# Fitting a nanobody to a hemerythrin-like protein

A phenylalanine stood out on one helix of our target, an aromatic ring in a neighbourhood rich in glutamates. The target was a hemerythrin-like domain-containing protein from an unclassified Mesorhizobium, and the binder was a nanobody. Every structure and every shift in binding came from computation, not measurement.

The target sequence: MARIGTGYGGDTERLASAPGDPLILLRTVHAAKLALCDRLEAIADGLPADVSGSECEAVARAVVPLLENAHRFEESVVFPLCERLYPGSLAVAGSLERLAGEHREDASYGEEVAEALLQVGEARPMPGAEALGFMLRGFFGSLRRHIAFEQDFVAMIAETARLGGR

The starting nanobody: QVQLVESGGGLVQAGGSLRLSCAASGSIFSDSSIGWYRQAPGKQRELVAAIFRGDYTAYADSVKGRFTISRDNAKNTVYLQMNSLKPGDTAVYYCNLFPRPDRERPDYWGQGTQVTVSS

Predicted starting complex, target first:
């Protein structure tokens, strides 16, 4: 199992109990989300014939808790830090509001992905595989784009604050 | 039971646009995932666009960049905006629930709405 995502309590327990630089913790959180995307892509790439029911179930059970824990950390720790570094900035506030909205959208989509993965049966080649592939690629593609934007935004904020003596 | 009614089809010149509507009737859940399908004469019905929970969308390669699926939750309606239409887009268009792995393709299909693209 991945060191960061070793179960439903693992990521939450690490975030809650680990002291440290929020930006280092954020990299860990993003790495866990990207690892999830890699697993989803591997499932999609194996369709319709090379589908592991146990992998589908494992990924399905991981999606929602991982996103919930990640979003909680990002919104309760990282986003307020960005706001404190640039108080009153409408541009920063607007970007953070957009990112939080994307978290809610990703959470809703992730619930649907998890439900679909739990319904994968034993028949091979898998019936409905084209539709499942359609859904999975939309999800991990969207999630990767969101993570890339969040990484770039937070890196810019941190660099600008360092240069300005913040 | 979900009932979905398609409308908005018609005759249009190549390069033109149409907007299709998929109105829900009966007891449909507003968070249901909906697919747009099309069937040209002599061809099998194919999925061309889908909208998922959280309003995420996906498209078949043949329509990507030209078609846009959207949802209006207040009207319980899903739309398919079709731009830059080509004669190859001529088909009957249907909306239905997005397929799930534990189910076969949808059993019930409405009448659909005819789209005809003239050269």
């Amino acid at each position: 199992m991945a060191r960061i995502g070793t179960g439903y309590g693992g990521d939450t327990e690490r975030l809650a109990s680990a002291p440290g630089d929020p930006l280092i913790l954020l990299r860990t959180v993003h790495a866990a989300k990207l690892a999830l995307c890699d697993r989803l892509e591997a499932i999609a790439d194996g369709l319709p014939a090379d589908v592991s029911g146990s992998e589908c179930e494992a990924v399905a059970r991981a999606v929602v808790p991982l996103l919930e824990n990640a979003h909680r950390f990002e919104e309760s720790v990282v986003f307020p830090l960005c706001e404190r570094l640039y108080p009153g900035s409408l541009a920063v506030a607007g970007s953070l509001e957009r990112l939080a909205g994307e978290h809610r959208e990703d959470a809703s989509y992730g619930e649907e992905v998890a439900e679909a993965l739990l319904q994968v049966g034993e028949a091979r080649p898998m019936p409905g595989a084209e539709a499942l592939g359609f859904m999975l690629r939309g999800f991990f593609g969207s999630l990767r784009r969101h993570i890339a934007f969040e990484q770039d935004f937070v890196a810019m904020i941190a660099e600008t604050a360092r240069l300005g003596g913040r | 039971q979900v009932q979905l009614v398609e409308s908005g089809g018609g005759l249009v010149q190549a390069g033109g646009s149409l907007r299709l509507s998929c109105a829900a009737s009966g007891s449909i859940f507003s968070d249901s995932s909906i697919g747009w399908y099309r069937q040209a004469p002599g061809k099998q019905r194919e999925l061309v666009a889908a909208i998922f929970r959280g309003d995420y969308t996906a498209y078949a390669d043949s329509v990507k960049g030209r078609f846009t699926i959207s949802r209006d939750n207040a009207k319980n309606t899903v739309y398919l905006q079709m731009n830059s239409l080509k004669p190859g887009d001529t088909a009957v268009y249907y909306c239905n629930l997005f397929p799930r792995p534990d189910r076969e393709r949808p059993d019930y299909w409405g009448q659909g709405t005819q789209v005809t693209v003239s050269s």

Numbering ran sequentially along each chain, not by an antibody scheme. Each nanobody mutant was compared with the parent sequence, meaning the best design up to that point.

## 1. R100->G

We began in CDR3, where R100->G removed a long, positive side chain. The starting design had no reliable pose, so the arginine's partners were unknown. Against the parent sequence, predicted binding was judged worse. The mutant could not be placed either, leaving no contacts to explain why.

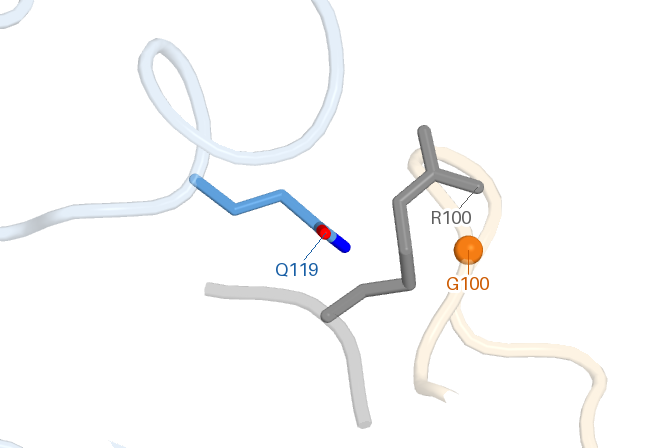
R100->G near target Q119, with the old side chain gray, the new one orange and the target's residues blue. Each close-up shows one of several predicted models, with close polar atoms joined by dashes; only those that persist from model to model count as bonds in the text.

## 2. R53->H

In CDR2, R53->H exchanged another arginine with unknown partners for a shorter, mostly neutral ring. As a result, predicted affinity decreased. Again, no trustworthy pose offered a reason.

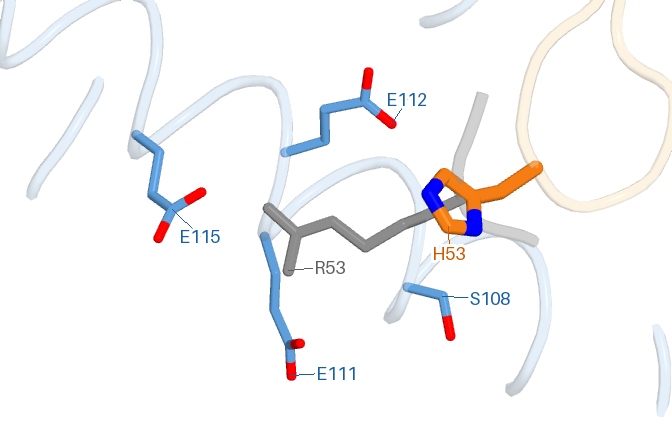
R53->H with target S108, E111, E112 and E115.

## 3. A58->N/Y59->W

A58->N/Y59->W added an amide and enlarged a ring at two CDR2 positions with no established contacts. All told, the mutant was predicted to bind far more strongly, and it became the parent sequence.

A credible pose emerged. Binder N58 hydrogen-bonded to the backbone of target F134 and lay against F134 and G138, while binder W59 only grazed F134. The contacts pointed toward the asparagine, but neither mutation was made alone.

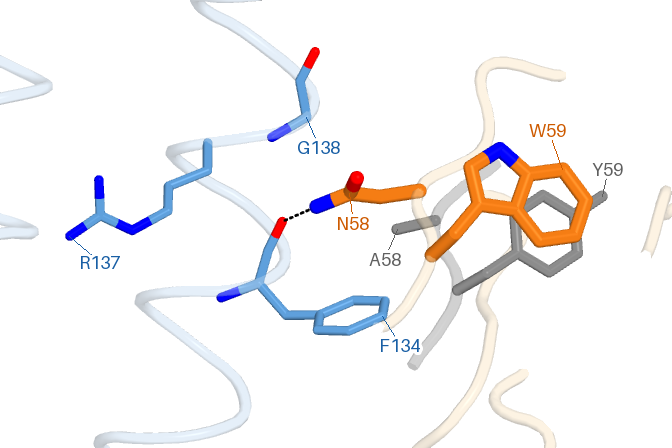
A58->N/Y59->W with target F134, R137 and G138.

## 4. F52->Y/N58->S

F52->Y/N58->S shortened that asparagine and added a hydroxyl to a CDR2 ring nestled among target Y109, E112, F134 and M135. Modelled binding came out far worse than the parent's.

The tyrosine kept only target Y109 and M135, and the serine touched F134 without the hydrogen bond. Binder R53 also lost contacts with target S108 and E112. Despite gains elsewhere, CDR2 seemed to have been unseated, by either mutation or both.

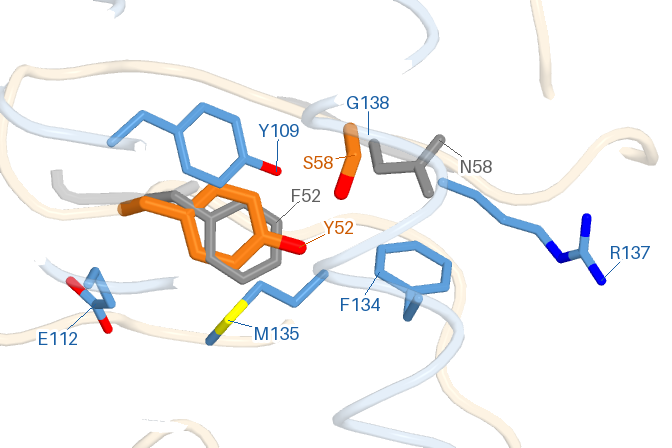
F52->Y/N58->S with target Y109, E112, F134, M135 and G138.

## 5. S33->Y/F98->Y

S33->Y/F98->Y replaced a CDR1 serine hydrogen-bonded to target E112 and a CDR3 ring resting on target A131, F134 and M135. Computed affinity fell sharply as a result. No dependable pose remained. Crowding at the serine's position was plausible, though the pair could not separate the causes.

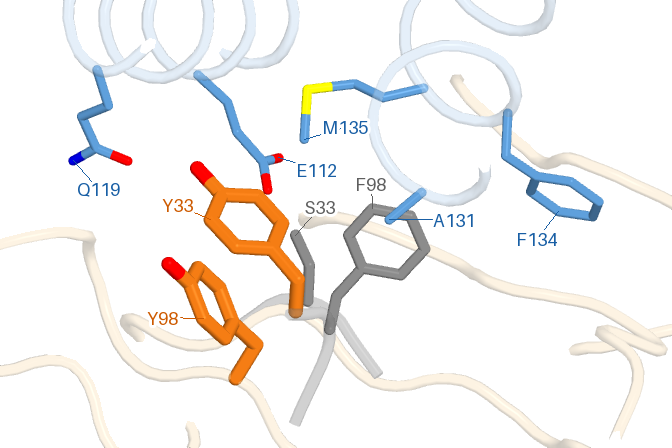
S33->Y/F98->Y with target E112, A131, F134 and M135.

## 6. R53->N

R53->N changed an arginine that now leaned on target S108 and E112, made a backbone hydrogen bond with E112 and formed a salt bridge with E115. Overall, this mutant was expected to bind far more weakly. Its placement became uncertain, probably because a short, neutral amide could supply neither the reach nor the charge suited to that acidic patch.

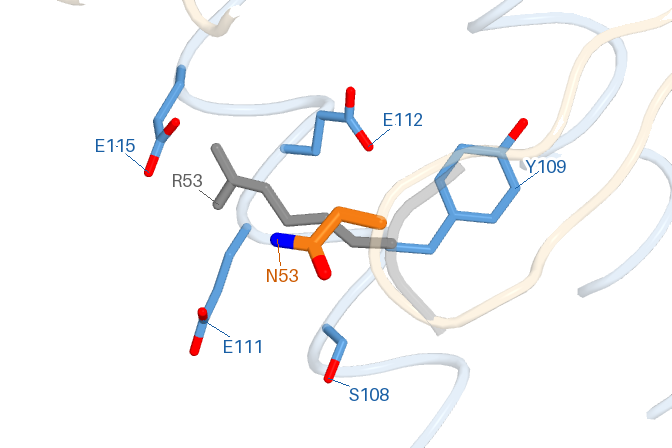
R53->N with target S108, E112 and E115.

## 7. S33->A

S33->A removed just the hydroxyl that bonded to target E112. Set against the parent sequence, its predicted binding was far worse. Alanine scarcely reached E112, and a new contact between binder P101 and target V120 did not compensate. That single hydrogen bond apparently mattered greatly, as it can when a carboxylate is partly buried.

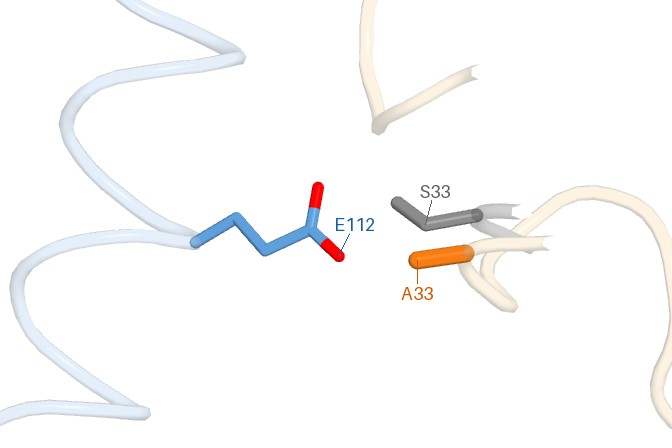
S33->A beside target E112.

## 8. D102->G

D102->G removed a CDR3 aspartate that merely brushed target Q119 and P127. With this change, modelled affinity decreased. Yet glycine gained a backbone-to-backbone hydrogen bond with target P127, and binder P101 reached target L132. The contacts did not explain the loss, though a floppier loop might have.

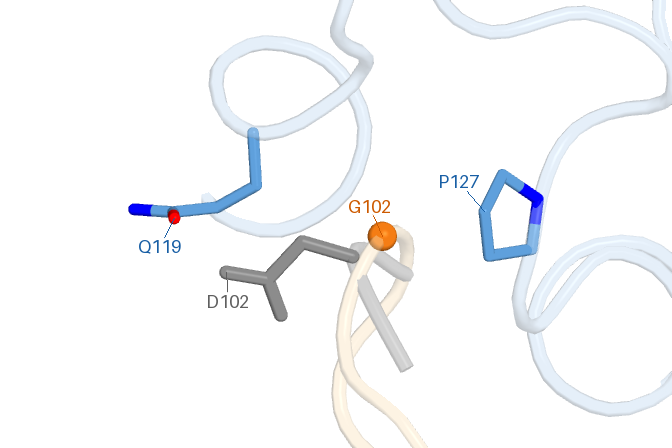
D102->G with target Q119 and P127.

## 9. F98->L

F98->L put a smaller, branched hydrophobe in place of the ring on target A131, F134 and M135. On balance, the mutant was predicted to bind more strongly, and it became the parent sequence.

Leucine kept only target A131, and binder A50 lost touch with target F134. However, the binder's framework L47 gained packing and a backbone hydrogen bond with target E130, and binder P101 met target V120. Less bulk may have let the surrounding surfaces settle together.

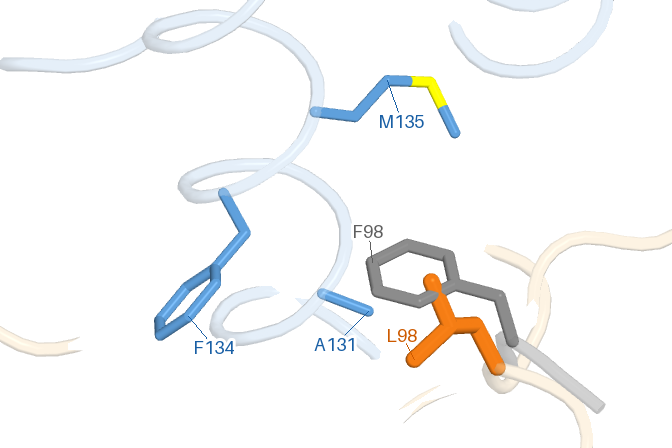
F98->L with target A131, F134 and M135.

## 10. F52->I

F52->I made a similar exchange in CDR2, at the ring among target Y109, E112, F134 and M135. Compared with the parent sequence, computed binding was judged far worse. No reliable pose survived, suggesting that it took a flat ring to span those residues from two helices.

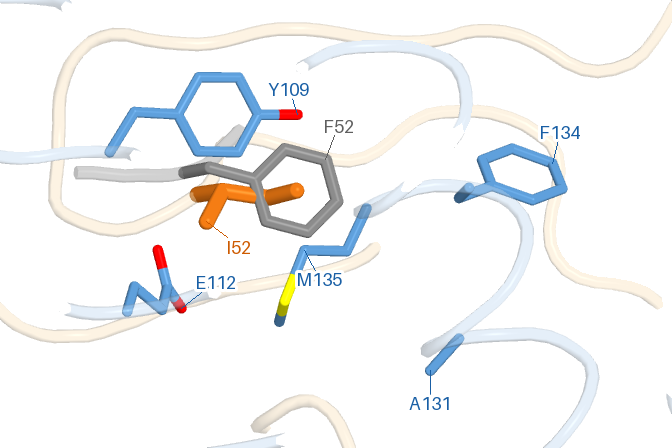
F52->I with target Y109, E112, F134 and M135.

## 11. L98->Y

L98->Y placed a hydroxyl-bearing ring where leucine touched target A131. Predicted affinity dropped in consequence.

Tyrosine hydrogen-bonded to the A131 backbone and regained target F134 and M135, while binder Y56 bonded to target S142. But binder L47 lost its hold on target E130, and binder R100 lost its hydrogen bond to target Q119. Bulk here again seemed to cost contacts elsewhere.

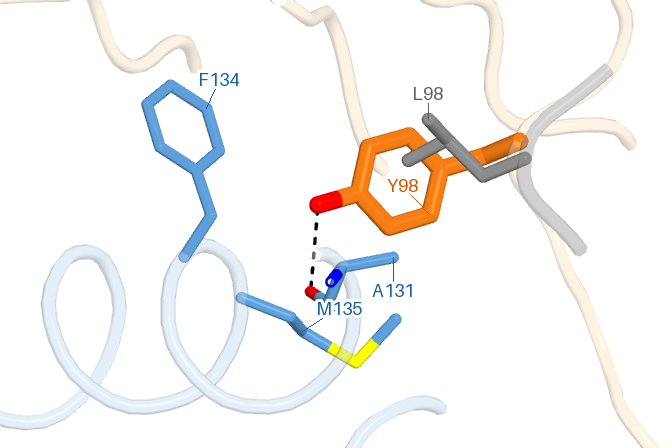
L98->Y with target A131, F134 and M135.

## 12. F52->K/R53->Y

F52->K/R53->Y reversed the order of ring and positive charge in CDR2, where phenylalanine spanned target Y109 and F134 and arginine paired with target E115. All told, the mutant was modelled as binding far more weakly. It could not be placed with confidence, and presumably ring and charge each needed their original position.

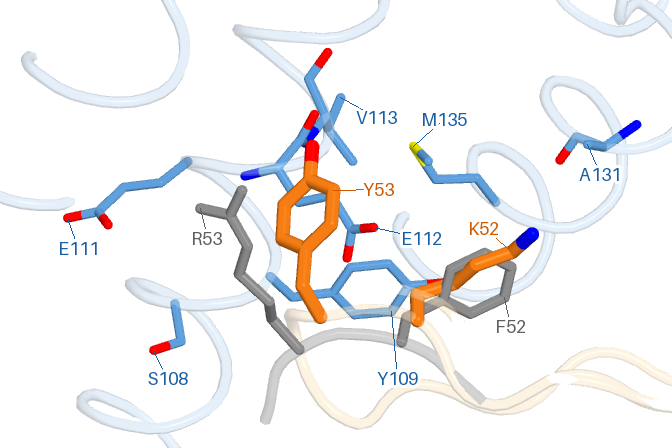
F52->K/R53->Y with target S108, Y109, E112 and M135.

## 13. N58->A/R103->G

N58->A/R103->G removed the amide bonded to target F134 and a CDR3 arginine whose backbone bonded to that of target G128. Predicted binding was judged about equivalent, and the parent sequence stayed.

Alanine touched F134 without a hydrogen bond, glycine skimmed target P127, and binder P99 gained contact with target G128. Both mutations could have been neutral, or they could have cancelled out.

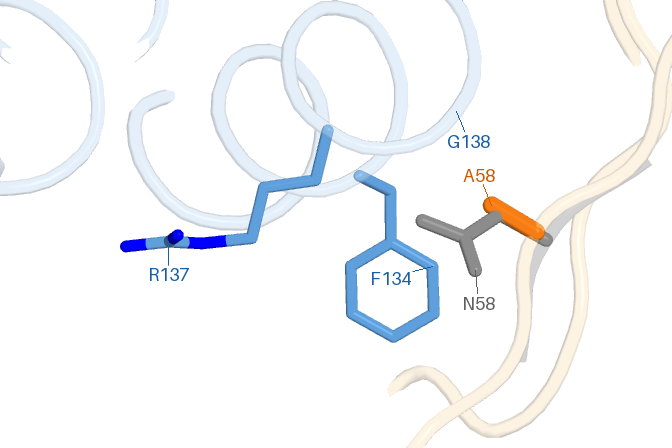
N58->A with target F134, R137 and G138.

## 14. R100->Q

R100->Q put a neutral amide in place of the arginine hydrogen-bonded to target Q119. As a result, expected affinity decreased steeply. Glutamine still bonded to Q119, so the contacts left the loss unexplained. Arginine's charge may have complemented the acidic site from a distance.

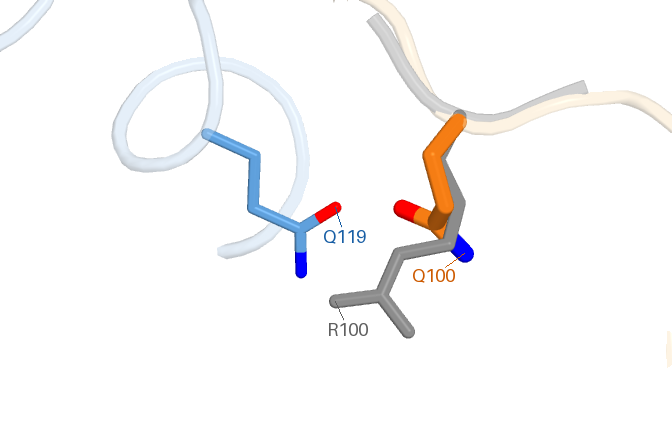
R100->Q beside target Q119.

## 15. G54->D/E104->S

G54->D/E104->S changed two lightly engaged residues, a CDR2 glycine near target E105 and S108 and a CDR3 glutamate near target P127 and G128. Taken together, they gave far weaker predicted binding. No convincing pose remained. Aspartate may have been repelled by target E105 and D106, but its effect was not isolated.

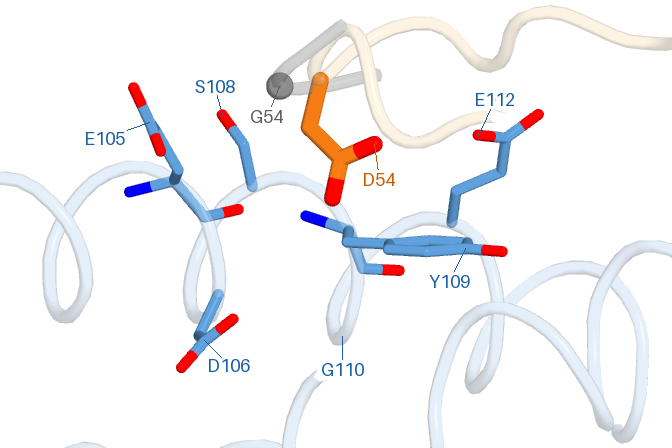
G54->D with target E105, D106, S108 and Y109.

## 16. R100->W

R100->W replaced the binder's hydrogen-bonding partner for target Q119 with a large aromatic group. Against the parent sequence, modelled binding was far worse. The nanobody adopted a different pose, with tryptophan against target F79, P80, E83 and L96 and hydrogen-bonded to E83. The original interface probably accommodated it poorly.

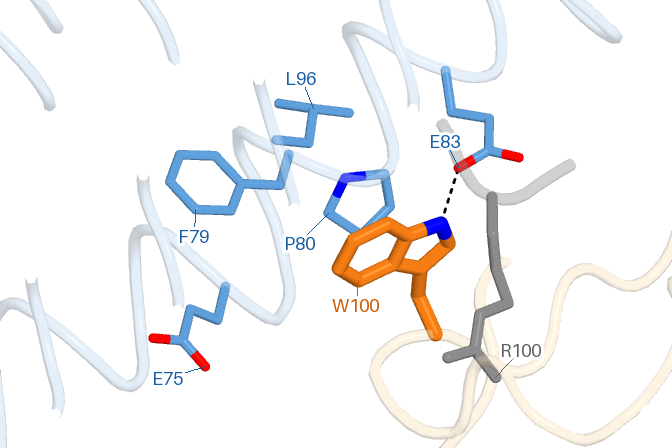
R100->W with target F79, P80, E83 and L96.

## 17. S33->L/R53->L

S33->L/R53->L made the binder's polar partners for target E112 and E115 hydrophobic. Computed affinity decreased greatly. The pose changed, with binder L33 on target T28 and F73 and binder L53 on target L66, likely because leucines had little to offer the glutamates.

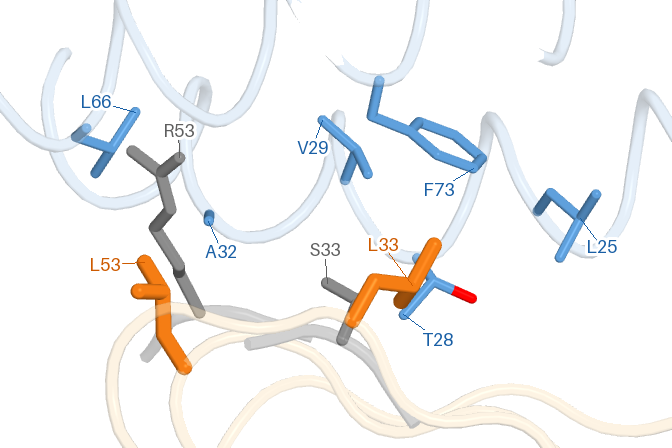
S33->L/R53->L with target T28, L66 and F73.

## 18. R103->G

R103->G, now alone, replaced the arginine whose backbone bonded to target G128. All told, the mutant was predicted to bind more strongly, and it became the parent sequence.

Glycine hardly met target P127, but binder P99 settled against target G128 and binder D102 gained a backbone-to-backbone hydrogen bond with target Q119. Glycine probably let the loop refit. In hindsight, N58->A seemed to have cancelled this benefit in mutant 13.

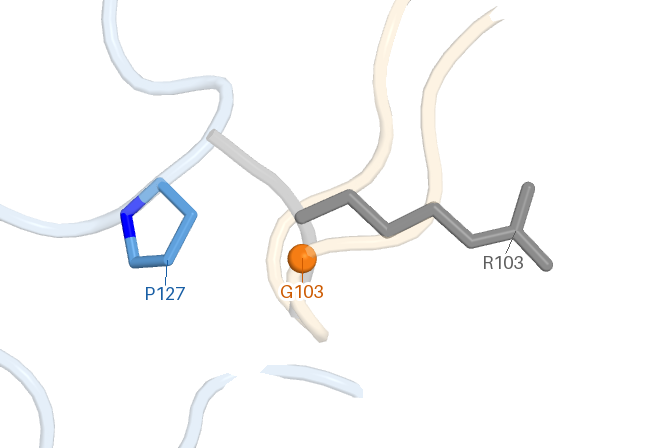
R103->G beside target P127.

## What this target wanted

The best design carried A58->N/Y59->W/F98->L/R103->G, had a confidently modelled interface, and was predicted to bind far better than the start.

Its sequence: QVQLVESGGGLVQAGGSLRLSCAASGSIFSDSSIGWYRQAPGKQRELVAAIFRGDYTNWADSVKGRFTISRDNAKNTVYLQMNSLKPGDTAVYYCNLLPRPDGERPDYWGQGTQVTVSS

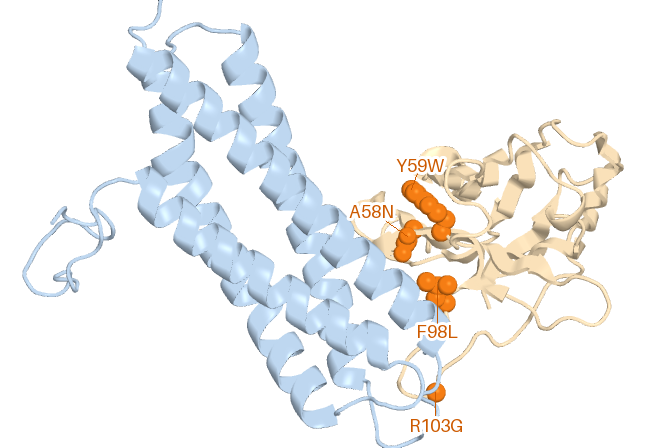
The final complex, with the target pale blue, the binder pale orange and the side chains that differ from the start as orange spheres.

Around target F134, the predictions favored phenylalanine at binder position 52 and an asparagine at 58 to bond with the target backbone. Along the acidic helix, they favored a small hydroxyl at binder 33 for target E112 and arginine at binder 53 for target E115. Binder L47 and Y56, never varied, added packing and hydrogen bonds to target E130 and D106, respectively.

In the binder's CDR3, they favored leucine over a ring at 98, arginine at 100, aspartate over glycine at 102 and glycine at 103, with P99 and P101 lying against the target.

They disfavored stripping the glutamates of their polar partners, replacing binder F52 or R100, and possibly adding negative charge at binder 54. Nor did they reliably reward extra contacts at the mutated residue: at binder 98 and 103, the preferred residue touched less while other parts of the nanobody gained contacts.